The binder covered a mixed surface on its target, an archaeal HEPN domain-containing protein, of which the sequence here may be a single domain. Charged side chains projected from the target's helices, beside loops rich in tyrosine and proline. All structures and binding effects described here were model predictions, not experimental findings.

Target sequence: MSNLEEATRWLKQGERDLGAAMVLMDKEFYESACFHAQQASEKALKSLLFMKGQRTIITHSTRELFREVKKVIPEFKDLGRASMELDKHYIPPRYPDAFPSGSPFEYYTKEDADKCIKYAESILAEVRNFLAK

Starting minibinder, 93 residues: SEKKLKMLRRLVKKLQTLMVDLLDEALQKFKKKNPNPSPKAIAEYDKLKDRMLEEIYKQSKKALKIKENGEDDEDQDDKLVAAVKEIMIKKFN

The predicted pose of the binder on its target:
């Protein structure tokens, strides 16, 4: 499988995650929307690393993946803030009792989900620009 | 109440930022020490990550409980975050 074929498969899955995030947002599952926005961005950034021939990627951190992308594609748009903010949502609370009151989903708002989706849209748009060439 | 939940959400977001920063620091140390990591080294790093996550959630829950019983004071938020950070550094550094 070529680097471009591998990258394309990862971006396609990232697009699926972004679509899922939008549906979850519409159904008011804001915590899940944030998670899937992060997953979309993670897969999209990985796609560029695979396009550039990287074979081992040990991280789920969108902040770290963005740094690695900037190393191999210096002209990639500065999406460091988007990547950092999305990182907060890869690692959701593991237990319903992680908070002193309420359930973890109650700590997420529509505003949180909207920001996560906008950040993910920005990352995927920039990744598409490099894969379309 | 809505006001109390908004106050707790603000502290949660600061604690999430701390979590991401601490995990990033651990990753950078691991990469520096292991430029071509073996499967065993990766497994040990994953175990470290899990222990750090368990501990920061434990300390975050304590900080949120203190905040829940307190007033709406952003300076208290920063003190609570700093206290959690100190505990994490002592345990994992």
């Amino acid at each position: 499988m070529s680097n471009l074929e591998e990258a394309t498969r990862w971006l396609k899955q990232g697009e699926r995650d972004l679509g899922a995030a939008m549906v979850l947002m519409d159904k008011e599952f804001y915590e899940s929307a944030c998670f899937h926005a992060q997953q979309a961005s993670e897969k999209a950034l990985k796609s560029l690393l695979f396009m550039k021939g990287q074979r081992t990627i040990i991280t789920h951190s969108t902040r770290e993946l963005f740094r690695e992308v900037k190393k191999v594609i210096p002209e990639f748009k500065d999406l460091g803030r988007a990547s950092m903010e999305l990182d907060k949502h890869y690692i959701p609370p593991r237990y319903p009792d992680a908070f002193p009151s309420g359930s973890p989903f109650e700590y997420y708002t529509k505003e949180d989900a909207d920001k996560c989706i906008k950040y993910a849209e920005s990352i995927l748009a920039e990744v598409r620009n490099f894969l379309a060439k | 109440s809505e006001k109390k939940l908004k106050m707790l959400r603000r502290l949660v977001k600061k604690l999430q930022t701390l979590m991401v920063d601490l995990l990033d620091e651990a990753l950078q140390k691991f990469k520096k020490k292991n430029p071509n990591p073996s499967p065993k080294a990766i497994a040990e790093y994953d175990k470290l990550k899990d222990r750090m996550l368990e501990e920061i959630y434990k300390q975050s829950k304590k900080a949120l409980k203190i905040k829940e019983n307190g007033e709406d004071d952003e300076d208290q938020d920063d003190k609570l975050v700093a206290a959690v950070k100190e505990i994490m550094i002592k345990k994992f550094n």

The binder's first helix ran from the target's Tyr107 past Lys88 to Arg63, Glu64 and Ile58. Its second helix met target loop residues including Ile91, Asp97, Phe99 and Pro100. Each design was compared with its parent, the best design up to that point.

## Design 1: position 54

When lysine was introduced in place of Glu54, the predicted complex was about as tight as before. This second-helix glutamate had no consistent partner, whereas the lysine rested against the target's Tyr95. The binder's Tyr57 also reached target Tyr95 and Ala98, but the added contact brought no evident benefit, and the starting design remained the parent.

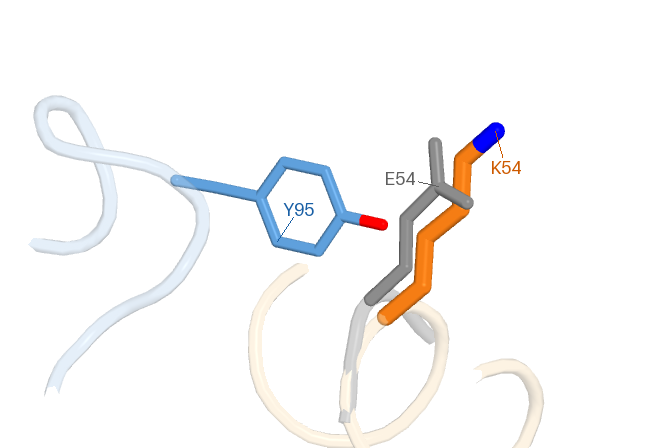
Lysine (new side chain, orange) in place of Glu54 (old side chain, gray), with the target's Tyr95 in blue. Each close-up shows one of several predicted models, with close polar atoms joined by dashes; only those that persist from model to model count as bonds in the text.

## Design 2: positions 5 and 31

Note on asparagine in place of Leu5 and alanine in place of Lys31: predicted binding fell sharply. The binder could no longer be placed reliably. In the parent, Leu5 lay against the target's Tyr107, and Lys31 formed salt bridges with target Glu64 and Glu68. Removing a hydrophobic contact and a charged one may have loosened both ends of the first helix. The pair was dropped.

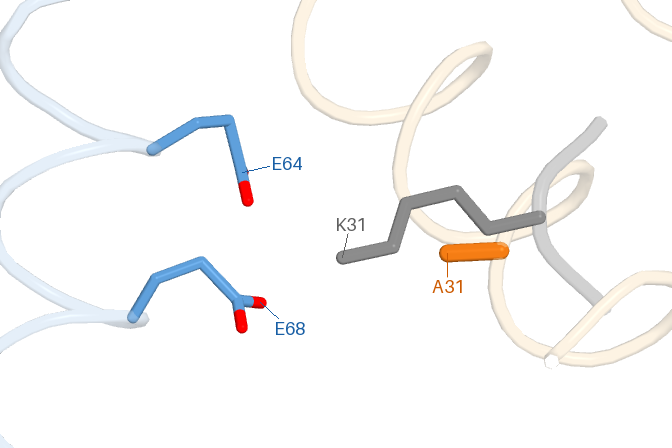
Alanine in place of Lys31, with the target's Glu64 and Glu68.

## Design 3: positions 53 and 64

Asparagine in place of Leu53, with tyrosine in place of Leu64, seemed favorable to predicted binding. On the second helix, position 53 traded the target's Ile91 for Tyr95, while Tyr64 kept the leucine's partners, target Phe99 and Pro100. The binder's Leu8 and Val12 now also touched Pro100. An aromatic ring suits proline and phenylalanine neighbors and may have consolidated this patch, though neither change was tested alone. This design became the parent.

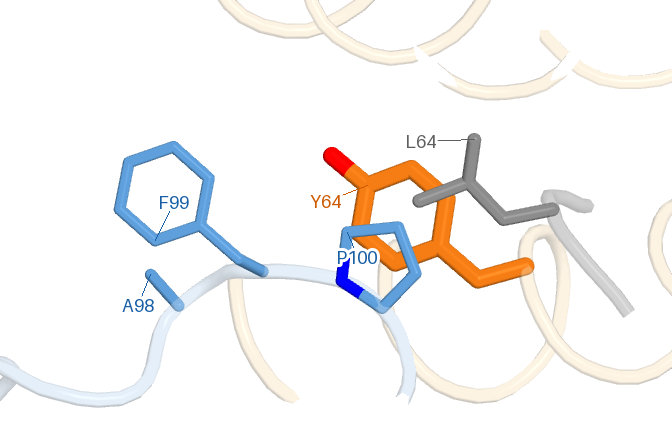
Tyrosine in place of Leu64, with the target's Ala98, Phe99 and Pro100.

## Design 4: positions 12 and 64

With leucine in place of Val12 and methionine in place of Tyr64, the modelled complex was weaker. Leu12 kept the target's Phe99 and Tyr107 but lost Pro100, while Met64 kept Pro100 and exchanged Phe99 for Tyr107. The binder's Asp50 also lost its salt bridge to target Arg94. Both new side chains were hydrophobic, so shape probably mattered in this patch. Neither was kept.

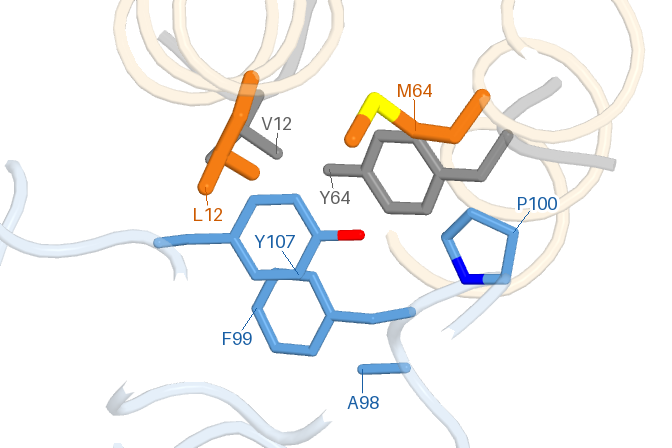
Leucine in place of Val12 and methionine in place of Tyr64, with the target's Phe99, Pro100 and Tyr107.

## Design 5: positions 24 and 64

Note on leucine in place of Asp24 and phenylalanine in place of Tyr64: computed binding dropped steeply. No dependable binding arrangement emerged. Asp24, on the first helix, had lain against the target's Arg63 and paired with Arg67, a setting poorly suited to leucine. Phenylalanine kept the ring at 64 and removed only a hydroxyl. The lost charge was the likelier cause, but the changes were not separated, and both were discarded.

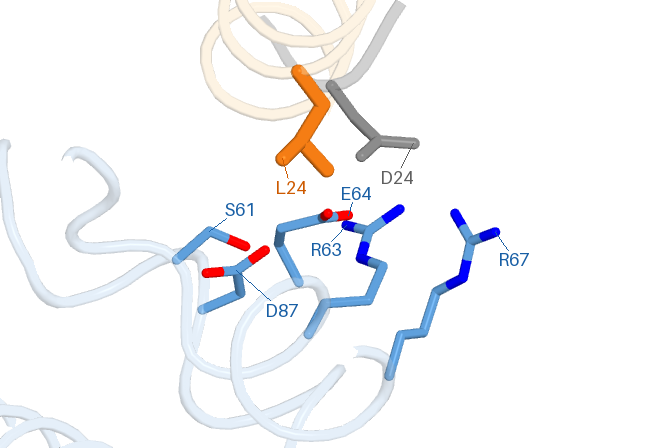
Leucine in place of Asp24, with the target's Arg63, Glu64 and Arg67.

## Design 6: position 54

Lysine in place of Glu54, now in the newer parent, appeared inconsequential for predicted binding. Both side chains leaned on the target's Tyr95, suggesting that this contact tolerated either charge. The binder's Tyr64 gained a hydrogen bond to the backbone of target Ala98, while its Asp50 lost links to target Arg94 and Tyr95. Glutamate was retained.

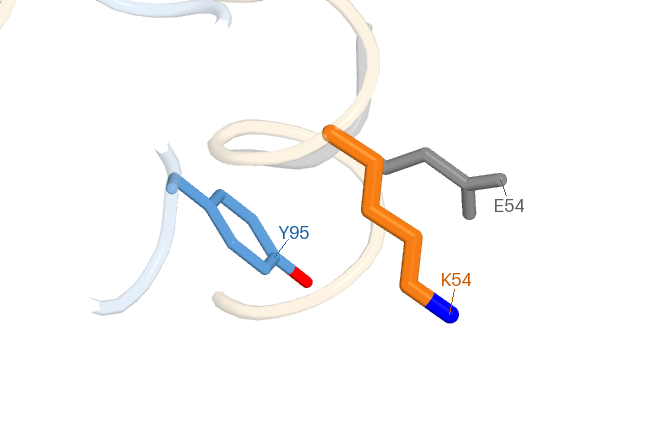
Lysine in place of Glu54, with the target's Tyr95.

## Design 7: positions 31 and 57

When arginine was put in place of Lys31 and phenylalanine in place of Tyr57, the predicted complex weakened. Arg31 preserved the salt bridges to the target's Glu64 and Glu68. On the second helix, Phe57 kept target Tyr95 and Ala98 and added Ile91 and Asp97, while the binder's Glu68 lost a hydrogen bond to the backbone of target Ser101. The contacts offered no clear explanation, and the parent stood.

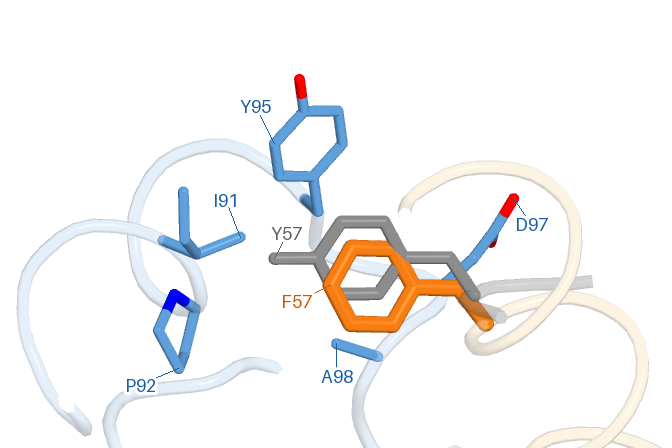
Phenylalanine in place of Tyr57, with the target's Ile91, Tyr95, Asp97 and Ala98.

## Design 8: positions 31 and 57

Note on arginine in place of Lys31 and lysine in place of Tyr57: predicted binding went far down. Arg31 again kept its salt bridges. Lys57 paired with the target's Asp97 but gave up Tyr95 and Ala98, and several first-helix contacts disappeared. Only position 57 differed from the previous design, so lysine accounted for the further decline, perhaps because one salt bridge could not replace broad contact with the loop. The changes were dropped.

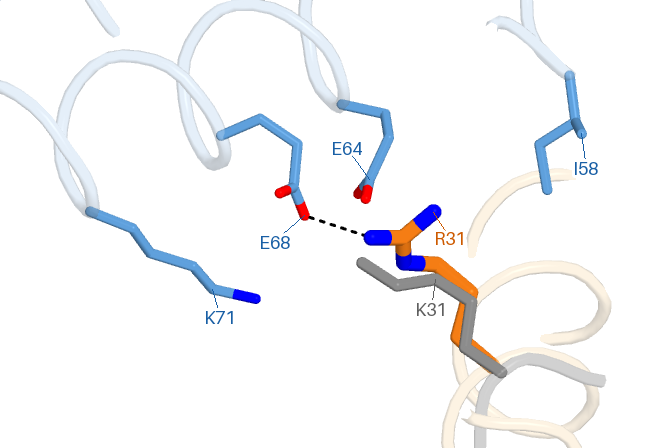
Arginine in place of Lys31, with the target's Glu64, Glu68 and Lys71.

## Design 9: positions 16 and 19

It seemed that arginine in place of both Gln16 and Met19 favored binding in the model. In the parent, these first-helix residues had made only glancing or unsteady contact. Both arginines formed salt bridges with the target's Asp97. Arg16 also hydrogen-bonded to target Tyr108, and Arg19 to the backbone of target Lys88 and Tyr90. Long side chains with several hydrogen-bond donors plausibly suited this cluster of oxygen atoms. The pair was carried forward as the new parent.

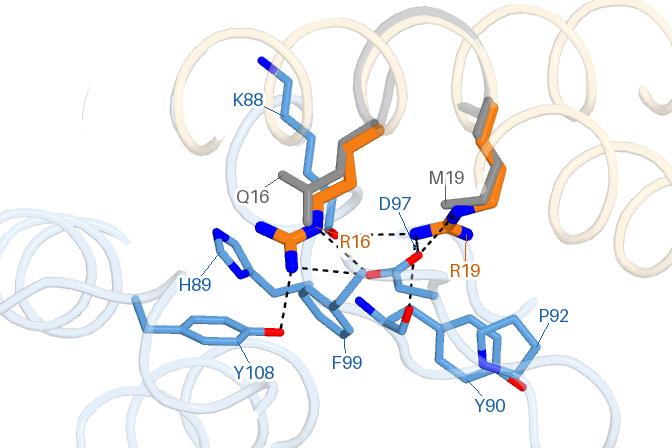
Arginine in place of Gln16 and Met19, with the target's Lys88, Tyr90, Asp97 and Tyr108.

## Design 10: positions 21 and 54

Once threonine stood in place of Asp21 and glutamine in place of Glu54, the computed complex was weaker. Asp21, on the first helix, had formed a salt bridge with the target's Arg63, which the neutral threonine only grazed. Gln54 still touched target Tyr95. The missing bridge was the more visible loss, though not proven responsible. Neither change was retained.

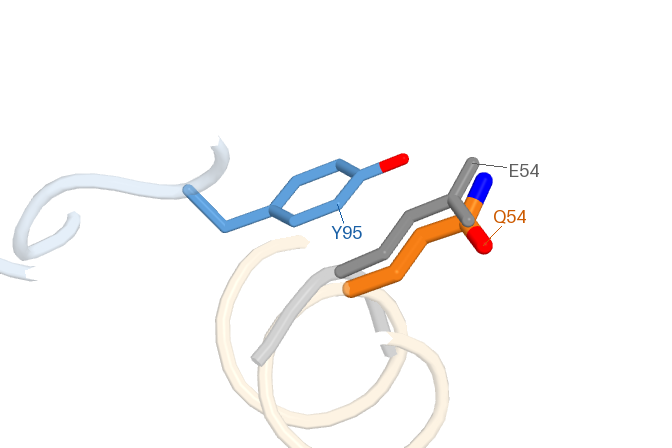
Glutamine in place of Glu54, with the target's Tyr95.

## Design 11: positions 49 and 54

Note on glutamate in place of Lys49 and aspartate in place of Glu54: expected binding went down. Lys49, on the second helix, had just brushed the target's Ile58, and glutamate found no regular partner. Asp54 stayed against target Tyr95, while the binder's Arg16 slipped off target Lys88. These small shifts did not readily explain the decline. The parent was kept.

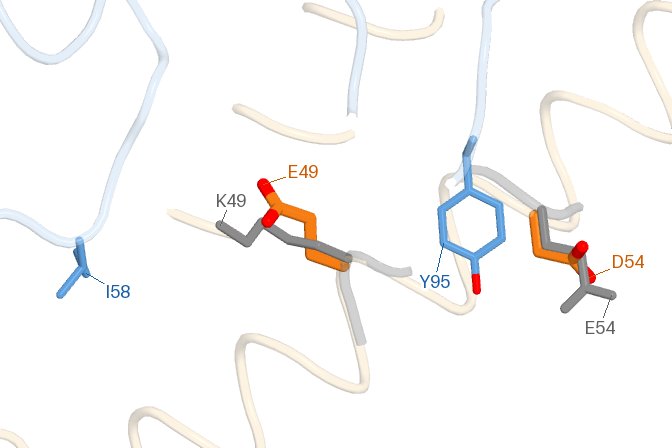
Aspartate in place of Glu54 and glutamate in place of Lys49, with the target's Ile58 and Tyr95.

## Design 12: positions 54 and 68

Arginine in place of Glu54, together with tyrosine in place of the binder's Glu68, appeared unfavorable to predicted binding. Arg54 added a hydrogen bond to the target's Tyr95 but brought positive charge near target Arg94. Tyr68 lay against target Pro100 and Ser101 without the glutamate's hydrogen bonds to that serine. Repulsion, lost hydrogen bonding or both could have been responsible, and the pair was set aside.

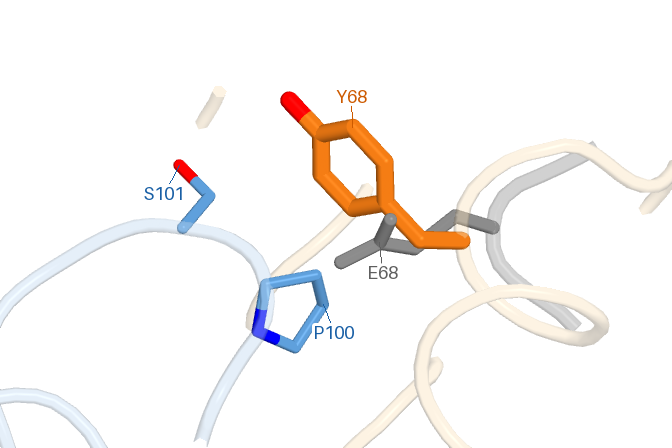
Tyrosine in place of the binder's Glu68, with the target's Pro100 and Ser101.

## Design 13: positions 12 and 13

When tyrosine was introduced in place of Val12 and alanine in place of Lys13, the predicted complex was looser. Tyr12 gained hydrogen bonds to the target's Asp97 and Tyr108 but lost Pro100, as leucine had. Alanine removed the salt bridge to target Asp112. The new bonds apparently did not compensate, and neither change went forward.

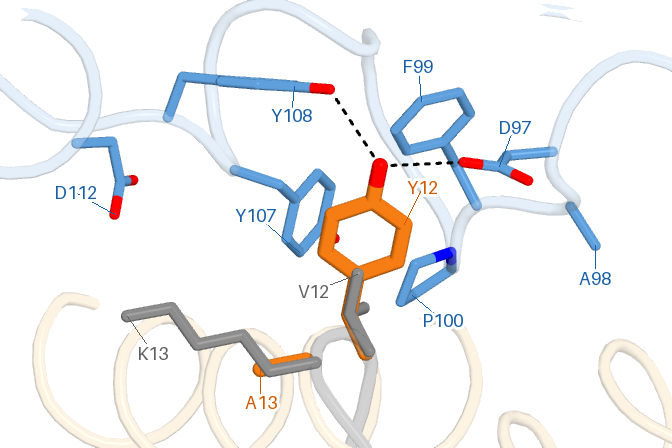
Tyrosine in place of Val12 and alanine in place of Lys13, with the target's Asp97, Pro100, Tyr108 and Asp112.

## Design 14: positions 16 and 49

Note on methionine in place of both Arg16 and Lys49: modelled binding stayed about level. Met16 kept contact with the target's Lys88 but lost the bonds to Asp97 and Tyr108, and Met49 had no stable partner. The binder's Arg19 also lost its bridge to Asp97. New second-helix contacts with target Ile58 and Tyr95 may have compensated, so those salt bridges did not look indispensable. The parent stayed.

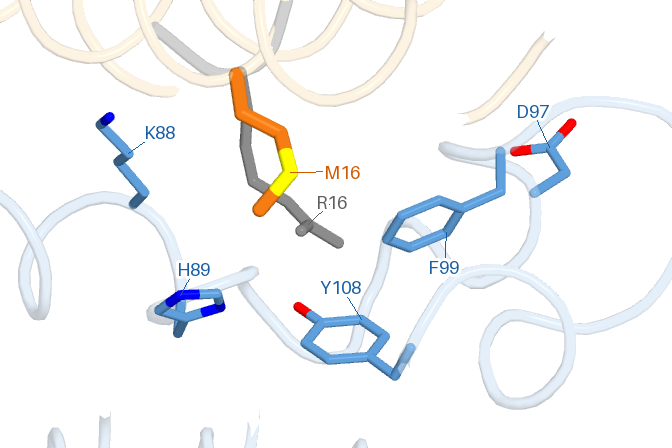
Methionine in place of Arg16, with the target's Lys88, Asp97 and Tyr108.

## Design 15: position 56

Leucine in place of Ile56 seemed to make little difference to predicted binding. Neither side chain at this second-helix position touched the target consistently, as fitted a mild swap away from the contact surface. Isoleucine was retained.

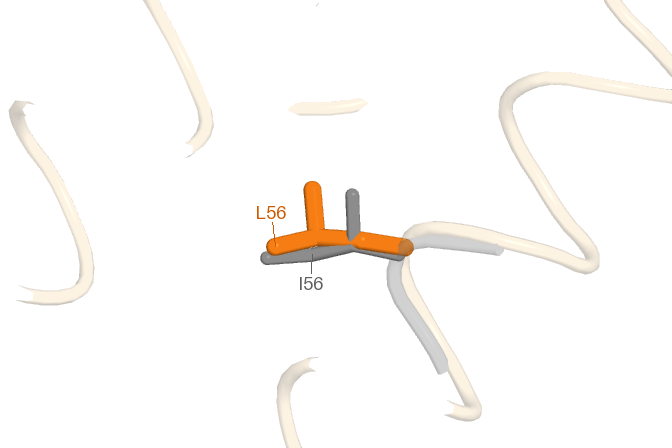
Leucine in place of Ile56, with no target residue near enough to be drawn.

## Design 16: positions 16 and 54

With lysine in place of Arg16 and alanine in place of Glu54, the computed complex was weaker. Lys16 preserved the bonds to the target's Asp97 and Tyr108 but moved from Lys88 to Phe99. Ala54 still touched target Tyr95. The binder's Arg9 and Thr17 no longer nestled against target Thr109 and Lys88, respectively. The cost could not be assigned to either change, and both were dropped.

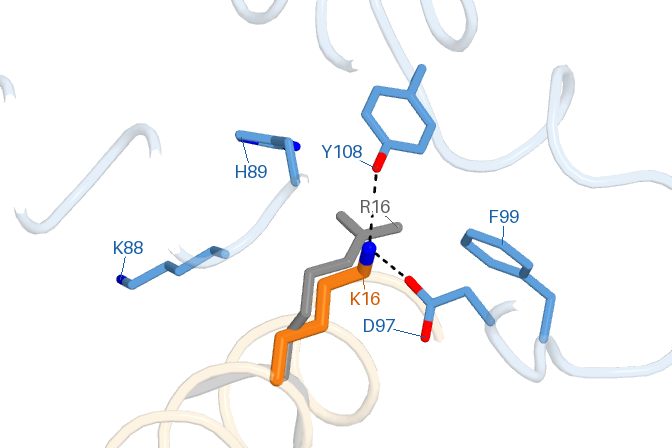
Lysine in place of Arg16, with the target's Lys88, Asp97, Phe99 and Tyr108.

## Design 17: position 54

Note on isoleucine in place of Glu54: predicted binding declined. Unlike every other replacement tried here, isoleucine failed to hold contact with the target's Tyr95, and the binder's Asn53 lost target Pro92. Branching close to the backbone may have fitted poorly beside this loop. Glutamate stayed.

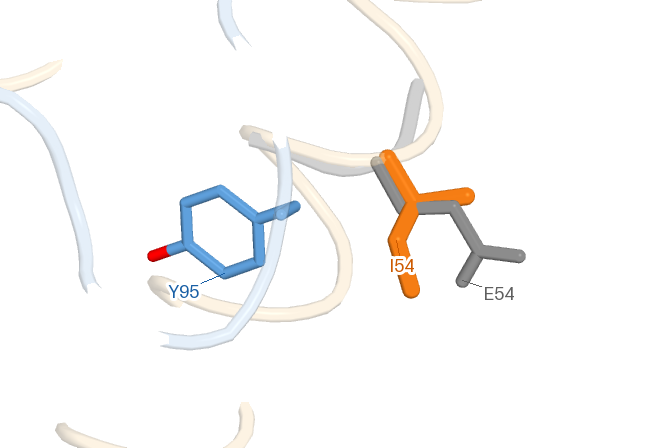
Isoleucine in place of Glu54, with the target's Tyr95.

## Design 18: positions 8 and 16

It appeared that glutamate in place of Leu8 and isoleucine in place of Arg16 worked against predicted binding. Glu8 stayed on the target's Pro100 but traded nonpolar contact with Tyr107 for a hydrogen bond. Ile16 touched target Lys88, Pro92 and Ala98 without arginine's polar bonds. The design with methionine had tolerated losing those bonds, so isoleucine's shape or the new charge beside a hydrophobic patch seemed likelier causes. The parent was unchanged.

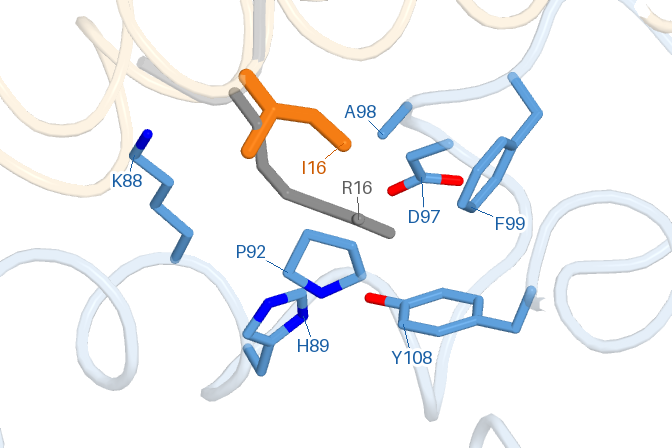
Isoleucine in place of Arg16, with the target's Lys88, Pro92, Asp97 and Ala98.

## Design 19: position 57

When arginine was introduced in place of Tyr57, the predicted complex was tighter. The tyrosine had rested on the target's Asp97 and Ala98. Arginine kept Ala98, reached Tyr95 and hydrogen-bonded to the backbone of Pro96 and Asp97. Given lysine's poor showing in an earlier parent, charge alone was an unlikely explanation. Arginine's flat guanidinium group probably helped by combining broad contact with backbone hydrogen bonds. This change was kept.

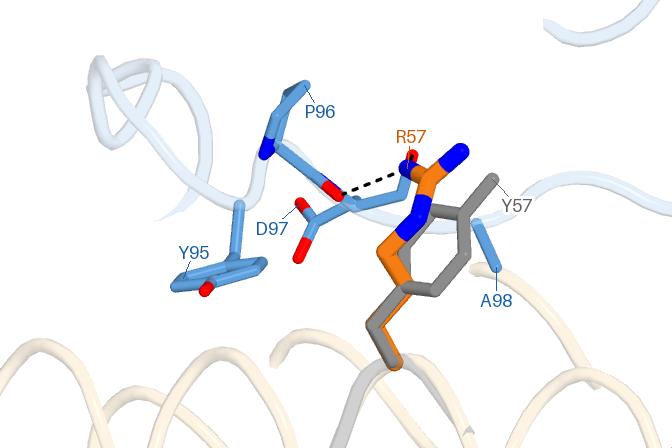
Arginine in place of Tyr57, with the target's Tyr95, Pro96, Asp97 and Ala98.

## What the predictions favored

Design 19 was the best overall, with a confidently modelled interface and far better predicted binding than the start. It carried arginine in place of Gln16, Met19 and Tyr57, asparagine in place of Leu53, and tyrosine in place of Leu64.

Final sequence: SEKKLKMLRRLVKKLRTLRVDLLDEALQKFKKKNPNPSPKAIAEYDKLKDRMNEEIRKQSKKAYKIKENGEDDEDQDDKLVAAVKEIMIKKFN

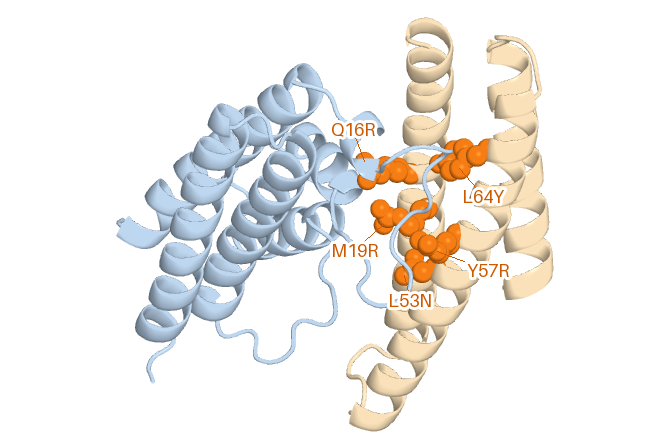
The final complex, with the target pale blue, the binder pale orange and side chains that differ from the start as orange spheres.

Around the target's Phe99, Pro100 and Tyr107, the predictions favored closely fitted hydrophobic and aromatic side chains: the binder's Leu5, Leu8, Val12 and Tyr64. Along the target stretch from Lys88 to Ala98, they favored long hydrogen-bond donors, with binder Arg19 and Arg57 reaching the backbone. Arg16 paired with target Asp97, although a design with methionine there did about as well.

Elsewhere, the favored binder matched the target's charges, with Asp21 and Asp24 facing target Arg63 and Arg67, Lys31 facing target Glu64 and Glu68, and Lys13 facing target Asp112. The binder's Glu68 hydrogen-bonded to target Ser101. Evidence for these positions came from paired changes, so their individual contributions remained uncertain.

The predictions argued most directly against isoleucine at binder position 54 and lysine at 57. More tentatively, they argued against enlarging Val12, making Leu5 or Leu8 polar, or stripping the charge from positions 13, 21, 24 and 31.